# Editing a minibinder against the peroxide stress protein YaaA

The starting design is a 90-residue helical minibinder that lays its second helix across a loop-rich surface of bacterial YaaA. Every structure here is computed, and every effect reflects a model's judgment of the interface, not a measurement.

Target sequence: MKIVIQCAGTKKQQQPNAGFYTADHQLVKFVADPKKAPKSEHIFYAHPDDISDNQQTWRERLLEYNKSAEKNLFHLFPAYQLYDHKVYQALVKRFGIEKVFILSAGWGLIAADFLIPDYDITFSNAKNVESYAQRKKKDRYDDLCQIVNDGEDIIFVGGKDYQPLFKKLTADLSGLKKIFYNATQTPVAERGYCFERFITTQKTNWQYTCAQALIDGKI

Starting binder: MKKKKLKDMTKEELNEFFQKKLEESEKKFEEYKKKAKEGKTPEVIEEFNFLEVIVAQQLFDVKWFHERGRVSDEIFEKWKELQKEIEKAK

In silico complex, binder last:
């Protein structure tokens, strides 16, 4: 059984100087809409699929970086360690690193140990979310899907705003996909997907409580 | 040099750009080695850590262009040697 959990908005403090840099030594900060980001001498705001200095997109550079035999000299976090919540590491400990995946609004469906830079991209439209961080459905992303199509069943733990991306990226996977949801209205039936309601009074962050229930064997 | 993007540079321009950046990094590395002899304060260590990251980022681009024949063997070998020397000093 493979487990996909949505990313979090809050990330751990980065190691000093961690990340990608432009040829002019600016730290690259990944956002949904760089045109809306503040101007800075020290930060270069980029979309993951913008062309970098060497003609690769930043996403292509990230893929190449992860394939190299480098000593992680860019000081990137594995995905499951980037987010500031205990549940990500707890999922890996309980189910194994090879069974845990992150659904990232910036990078797509990635392995728990995939090295990623910090980013500020979300599907959330909460009032505390900067407009440059809000991913719009019309924006084209070359989202990764790092789940091997081996017929193993897949569980998704995430909010409603992340479900469309999960479905898009897993549509061609042969395993049965179970989606947990918290709304009272049952989702519309879809081939290859089953839905299980996680009953909770929480309106936000219920995915963490749901993931903990999976870890504890209660669901 | 001028703010021409790397992707738009000729082989000659790229070799000049990366040679200039190499010289800047070598100068900073020599400055670090002098400061480190007097003591590895937290500030000196941070300066070194930044240099290490920048050299790794530049070599990533140098390698990418070299694989495509757009940067000379000489420039690529010099950048690899600098990274090795920085690693030894860690």
């Amino acid at each position: 059984m493979k487990i996909v959990i949505q990313c979090a908005g809050t990330k751990k403090q980065q190691q000093p100087n961690a990340g990608f840099y432009t040829a002019d030594h600016q730290l690259v900060k990944f956002v949904a809409d760089p045109k809306k980001a503040p101007k800075s001498e020290h930060i270069f705001y980029a979309h993951p699929d913008d062309i970098s200095d060497n003609q690769q997109t930043w996403r292509e550079r990230l893929l190449e970086y992860n394939k190299s035999a480098e000593k992680n000299l860019f000081h990137l976090f594995p995905a499951y360690q980037l987010y500031d919540h205990k549940v990500y590491q707890a999922l890996v400990k309980r189910f194994g690193i090879e069974k845990v995946f992150i659904l990232s609004a910036g990078w797509g469906l990635i392995a728990a140990d995939f090295l990623i830079p910090d980013y500020d991209i979300t599907f959330s439209n909460a009032k505390n979310v900067e407009s440059y961080a809000q991913r719009k459905k019309k924006d084209r992303y070359d989202d990764l899907c790092q789940i091997v199509n081996d017929g193993e069943d897949i569980i998704f733990v995430g909010g409603k705003d992340y479900q469309p991306l999960f479905k898009k990226l897993t549509a061609d996977l042969s395993g049965l996909k179970k989606i947990f949801y918290n709304a009272t209205q049952t989702p519309v039936a879809e081939r290859g997907y089953c839905f299980e309601r996680f009953i909770t009074t929480q309106k936000t962050n219920w995915q963490y409580t749901c993931a903990q229930a999976l870890i504890d064997g209660k669901i | 040099m001028k703010k021409k993007k790397l992707k738009d540079m000729t082989k000659e321009e790229l070799n000049e750009f990366f040679q200039k950046k190499l010289e800047e990094s070598e100068k900073k590395f020599e400055e670090y080695k002098k400061k480190a002899k007097e003591g590895k304060t937290p500030e000196v260590i941070e300066e070194f850590n930044f240099l290490e990251v920048i050299v790794a980022q530049q070599l990533f681009d140098v390698k990418w262009f070299h694989e495509r024949g757009r940067v000379s063997d000489e420039i690529f070998e010099k950048w690899k040697e600098l990274q090795k020397e920085i690693e030894k000093a860690k």

Binder Q57 hydrogen-bonds to the backbone of target G19 and Y21, while binder F60 and W64 rest against a target helix and the loop before it. The binder's N-terminal loop reaches target D24, D53 and Q55. Edits always name binder residues, and each design is built on and compared with the running best, initially the starting design.

## K7R and V53H

What happens when K7, against target Q55, becomes arginine and V53, against target Y21, becomes histidine?

Predicted affinity holds steady, and neither edit is kept. R7 hydrogen-bonds to the target backbone at S52 and D53, and H53 at N17 and G19. Bonds lost from binder Q58 and R70 may offset these gains.

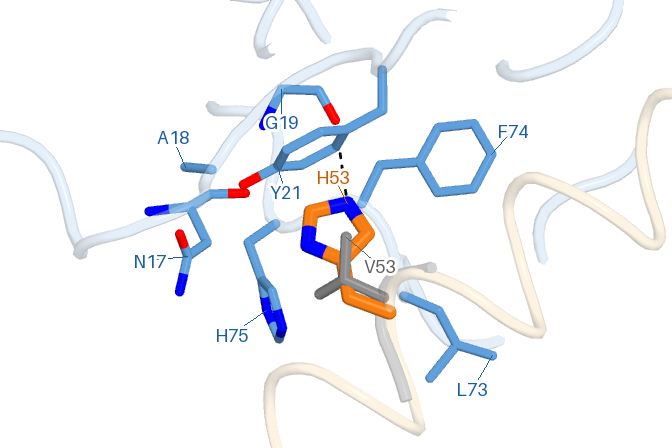
V53H, old side chain gray and new orange, with target residues including N17, G19 and Y21 in blue. The close-ups each come from a single predicted structure, whose polar contacts are dashed; the discussion ignores those that don't recur across predictions.

## V53M, I54Y, Q57H and E87D

V53, I54 and Q57 all touch target Y21, and E87 pairs with target K71. What if all four change?

Predicted affinity falls sharply, and the edits are dropped. H57 and D87 preserve the old contacts and M53 adds some, but Y54 and binder F50 lose target Y21. Looser packing around that ring may contribute.

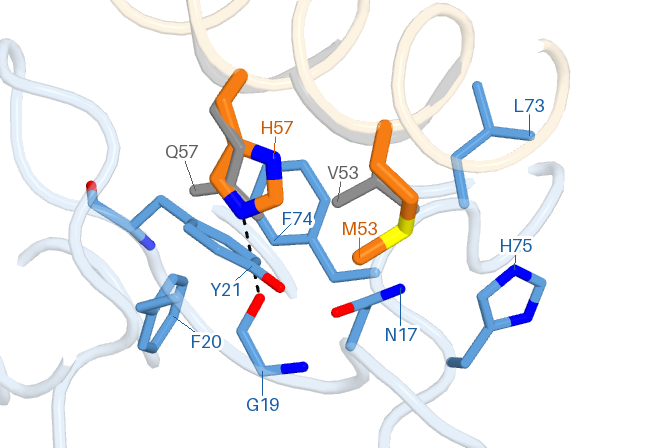
Q57H and V53M near target G19, Y21 and F74.

## K3R, K7R and E46D

How do arginines fare at K3, paired with target D24, and K7, against target Q55, alongside a shortened E46, which grazes target N17?

The combination is predicted to boost binding and becomes the running best. R3 keeps the salt bridge, D46 has no stable contact, and R7 adds target I51 and the backbone of S52 and D53. A better-anchored binder loop plausibly helps.

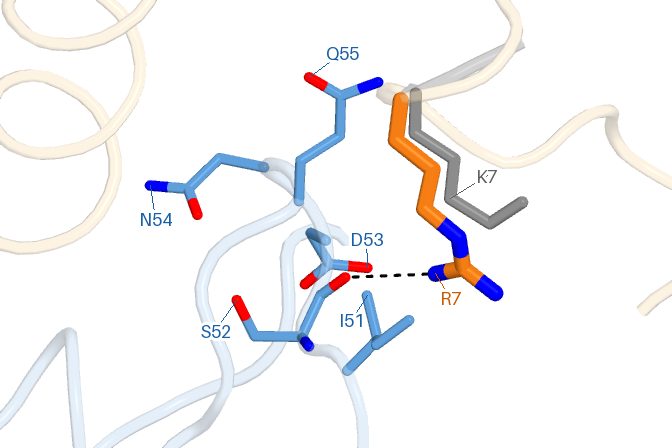
K7R beside target I51 through Q55.

## E52Y, V53H and E87I

What comes of replacing E52, which brushes target L73, V53, on target Y21, and E87, paired with target K71?

This is expected to hurt badly and is discarded. Y52 rests on target L73 and H53 gains backbone hydrogen bonds, but I87 cannot form the salt bridge, a possible cause.

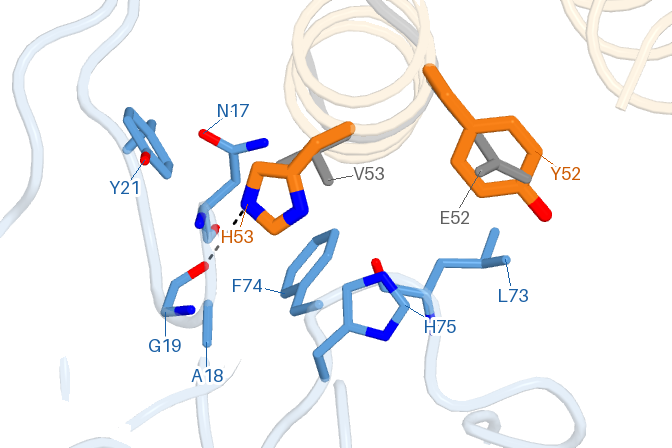
V53H and E52Y near target N17, Y21 and L73.

## Q57F, Q58W, F60E and W64S

Q57 and Q58 bond to target backbone, F60 touches target R61, E64, Y65 and F74, and W64 covers target N54 through Q56. What follows from replacing them together?

Predicted affinity plunges, and the running best stands. The binder has no reliable placement. Losing hydrogen-bonding amides and two existing aromatic contacts at once could explain this.

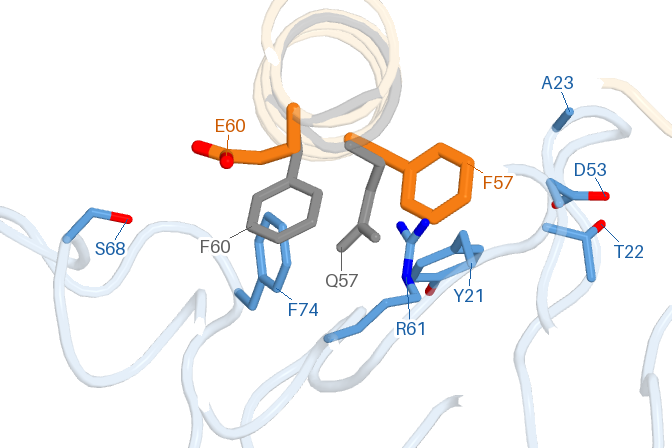
Q57F and F60E, laid onto the earlier design's pose, near target Y21, R61 and F74.

## R3N, V53H, F60K and Q83V

What if R3, paired with target D24, changes along with V53 on target Y21, F60 on the target helix and Q83, just reaching target L73?

The set is predicted to be very damaging and is dropped. H53 bonds to target G19, but N3, K60 and V83 find no lasting partners, and binder E87 loses its salt bridge. The accumulated losses probably matter.

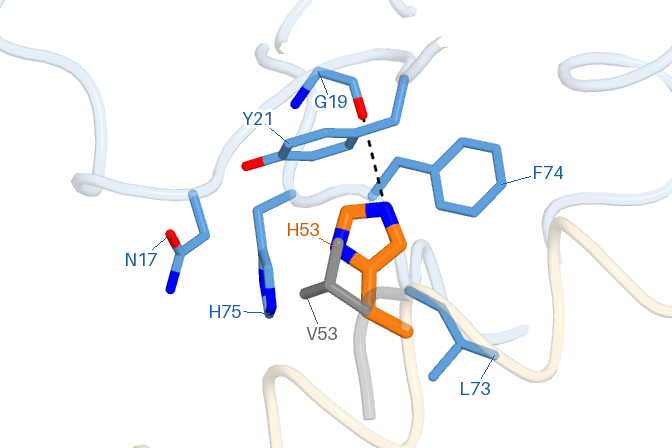
V53H near target G19, Y21 and F74.

## Q57N and F65Y

What is the effect of shortening Q57, bonded to target G19 and Y21, and adding a hydroxyl to F65, against target N54?

Predicted affinity rises, and both edits enter the running best. N57 keeps the backbone bonds, while binder Y65 gains one to target D53. The shorter amide may hold the loop with less flexibility, though neither edit is tested alone.

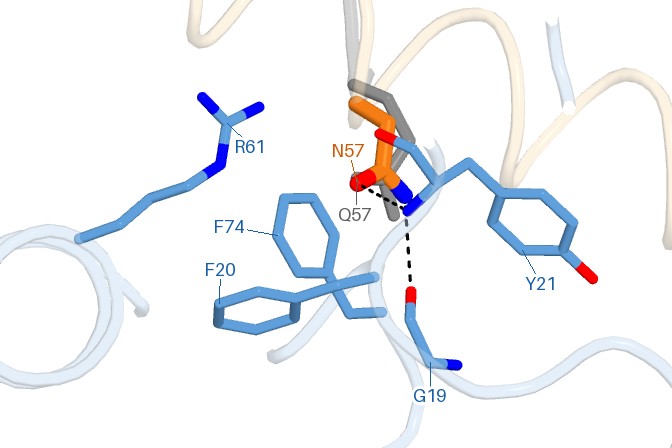
Q57N beside target G19, F20 and Y21.

## R7L, D46L and W64Y

R7 bonds to target S52, D46 bonds to target N17, and W64 covers target N54 through Q56. How do two leucines and a tyrosine compare?

They are predicted to be tolerated, without gain, and are not kept. The leucines trade hydrogen bonds for packing. Y64 covers the same loop and bonds to target Q55's backbone, suggesting another aromatic ring can serve.

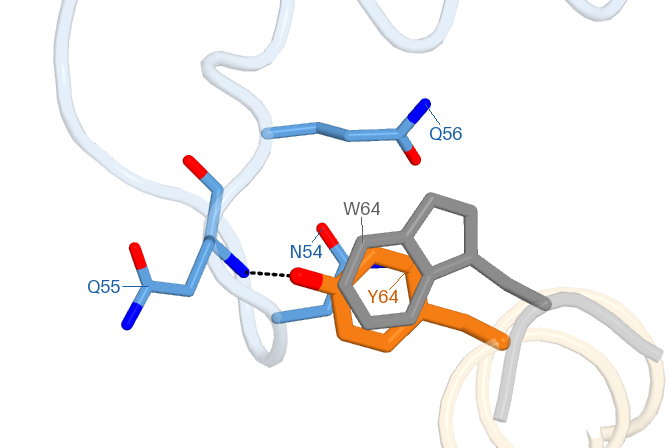
W64Y against target N54, Q55 and Q56.

## R7K, N57L, F60M and W64A

What happens on replacing R7 and N57, both bonded to target backbone, plus F60 and W64, lying on the target helix and adjoining loop?

This is predicted to diminish binding greatly and is set aside. No dependable arrangement emerges. Leucine cannot make asparagine's side-chain hydrogen bonds and alanine covers little surface, so either may contribute.

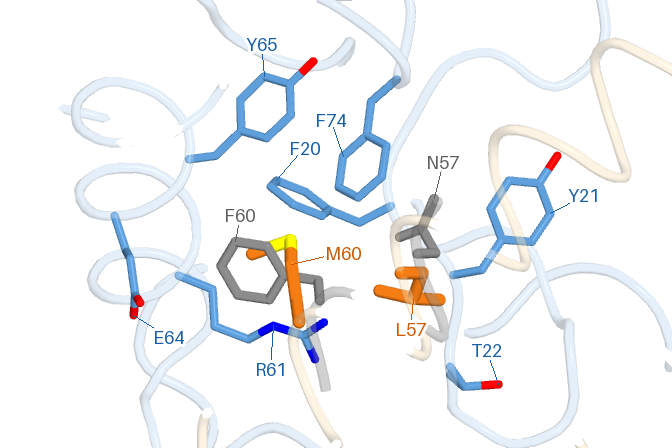
N57L and F60M near target Y21, R61 and F74.

## A56Y, N57E and W64Q

A56 sits against target L73 and F74, N57 against target G19 through Y21, and W64 against target N54 through Q56. How do tyrosine, glutamate and glutamine fare there?

Predicted affinity falls steeply, leaving the running best unchanged. The binder's position is uncertain. Tyrosine may crowd alanine's space, and glutamate lacks the amide's hydrogen-bond donor.

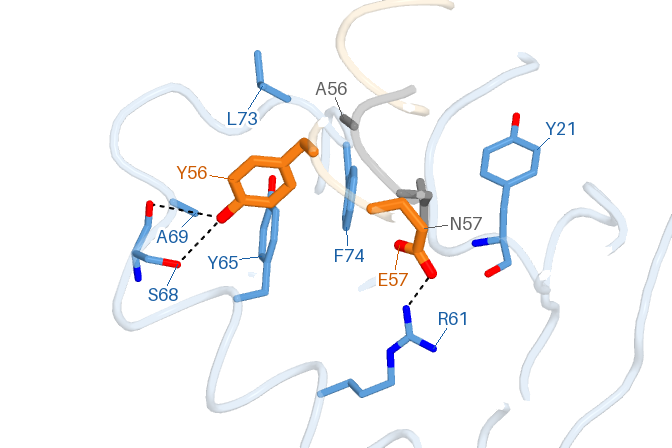
N57E and A56Y near target Y21, L73 and F74.

## K21R, N49S, F50Y and V53F

K21 skims target A23 through H25, N49 skims target N17, and F50 and V53 touch target Y21. What does editing them do?

Expected binding hardly moves, so nothing carries forward. R21 pairs with target D24, S49 and Y50 add hydrogen bonds, and F53 packs more widely. Despite some losses elsewhere, the contacts do not explain the flat result.

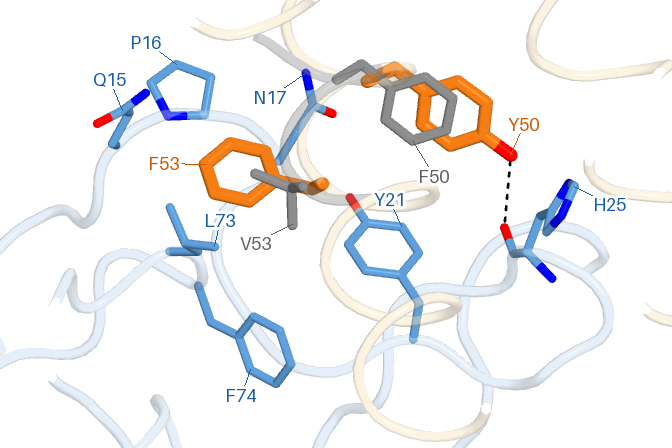
V53F and F50Y near target N17, Y21 and H25.

## R3V, R7K, F50L and F60R

What if R3 and R7, holding target D24 and S52, change together with F50, on target N17 and Y21, and F60, on the target helix?

Predicted affinity stays about level, and the edits are not adopted. V3 and K7 lose polar contacts, while L50 preserves the packing. R60 touches target Y65 and F74 and bonds to target S68, so its flat guanidinium group may partly replace a ring.

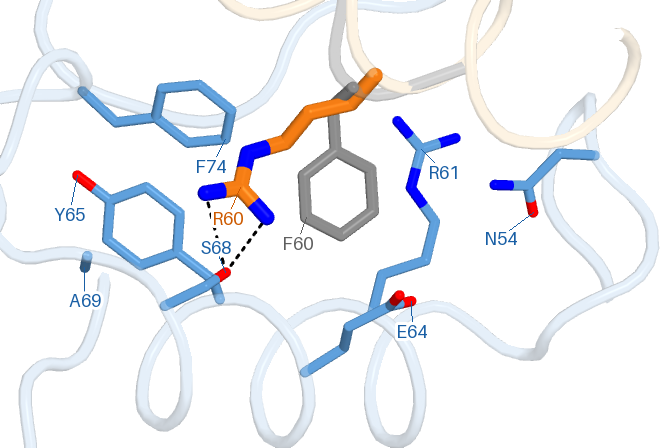
F60R near target Y65, S68 and F74.

## K21R, N49S, E52Y and V53H

K21, N49 and E52 lightly touch target D24, N17 and L73, respectively, and V53 rests on target Y21. How does changing these four turn out?

The design is predicted to be advantageous and becomes the running best. R21 pairs with target D24, S49 bonds to target P16 and N17, Y52 lies on target L73 and H75, and H53 bonds to target H75. Each edit has appeared before without a gain, so the benefit seems to depend on context.

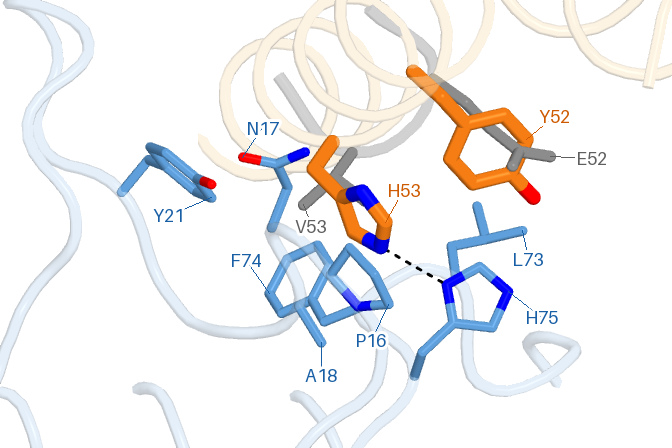
V53H and E52Y near target Y21, L73 and H75.

## K5I and R21Q

What about replacing K5, which grazes target D53, and R21, which holds target A23 and D24?

Little change in binding is predicted, and neither edit is kept. I5 stays peripheral and Q21 bonds to target H25. Binder positions 3 and 21 both lose salt bridges to target D24, suggesting these are dispensable.

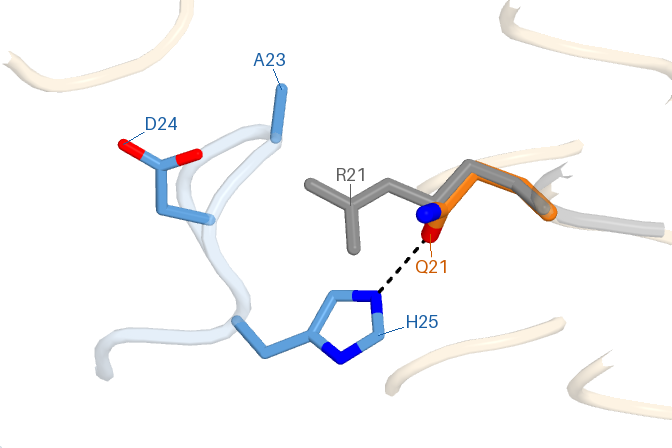
R21Q beside target A23, D24 and H25.

## F50N and A56E

How do polar side chains fare at F50, on target N17 and Y21, and A56, on target L73 and F74?

They are expected to hurt severely and are discarded. The model cannot place the binder with confidence. A charge against hydrophobic residues, lost packing on target Y21, or both could be responsible.

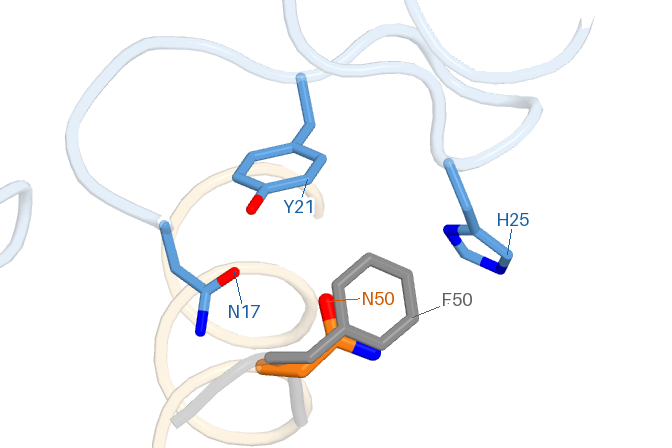
F50N near target N17, Y21 and H25.

## S49H, H53A, Q58F and W64Y

S49, H53 and W64 hydrogen-bond to target N17, H75 and Q56, respectively, while Q58 brushes target A23. What does exchanging them bring?

The edits are predicted to be tolerated, but the running best stays. Those bonds vanish, yet all four new residues lie against the target. Packing by H49 and F58 may compensate for the smaller A53.

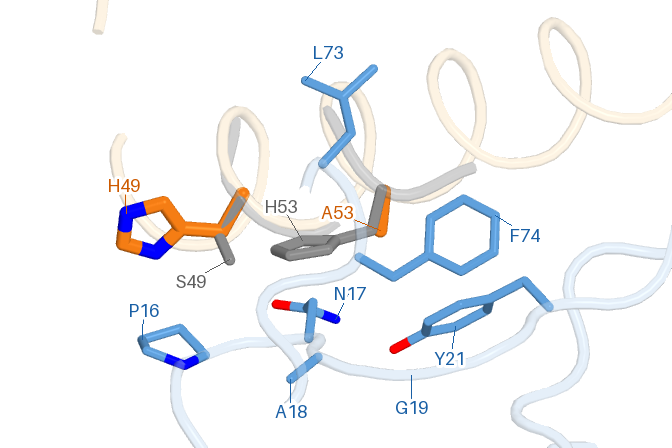
H53A and S49H near target P16, N17 and Y21.

## S49Q, Y52V, I54N and W64N

What results from editing S49, bonded to target N17, Y52 on target L73, I54 on target Y21 and W64 on target N54 through Q56?

Predicted affinity falls far, and the edits are dropped. No trustworthy binding geometry remains, perhaps because several bulky contacts shrink or turn polar together.

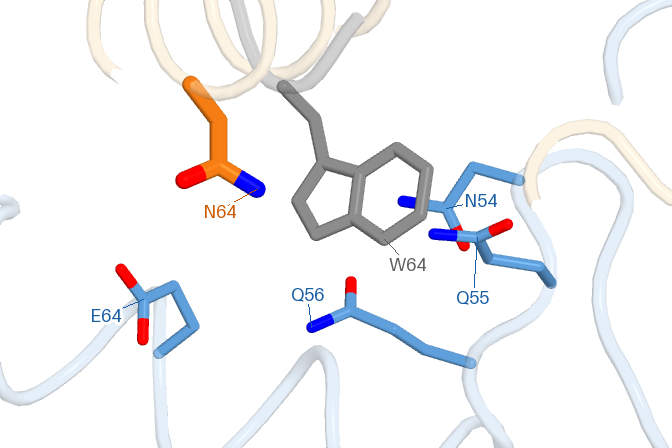
W64N near target N54, Q55 and Q56.

## The final design

The overall best carries K3R, K7R, K21R, E46D, N49S, E52Y, V53H, Q57N and F65Y. Its interface is confidently modelled, and it is predicted to bind far better than the start.

Final binder: MKRKKLRDMTKEELNEFFQKRLEESEKKFEEYKKKAKEGKTPEVIDEFSFLYHIVANQLFDVKWYHERGRVSDEIFEKWKELQKEIEKAK

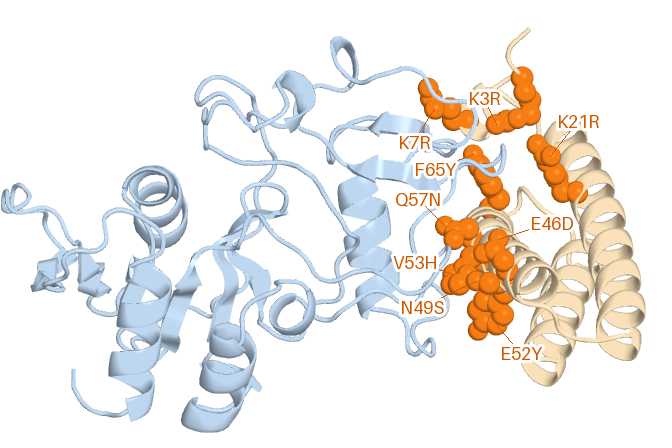
The final complex, target pale blue and binder pale orange, with side chains that differ from the start as orange spheres.

## What does YaaA want from a binder?

The predictions favor a helix that combines hydrophobic packing with hydrogen bonds to the target's loop backbones. Because edits come in groups, each preference is an inference.

At the center, they favor an amide at binder position 57 for target G19 and Y21, a small alanine at 56 against target L73 and F74, and hydrophobic packing from 50 and 54 on target Y21. Binder position 60 suits phenylalanine, with arginine tolerated, and 64 suits tryptophan or tyrosine.

Around that center, predicted gains accompany binder R7, S49, Y52, H53 and Y65, though positions 7, 49 and 53 accept quite different side chains, and salt bridges to target D24 appear optional.

The predictions argue against bulk or charge at binder position 56, non-amides at 57 and nonaromatic residues at 64. Replacing binder I54 or E87 also calls for caution, since every design that does so has much lower predicted affinity.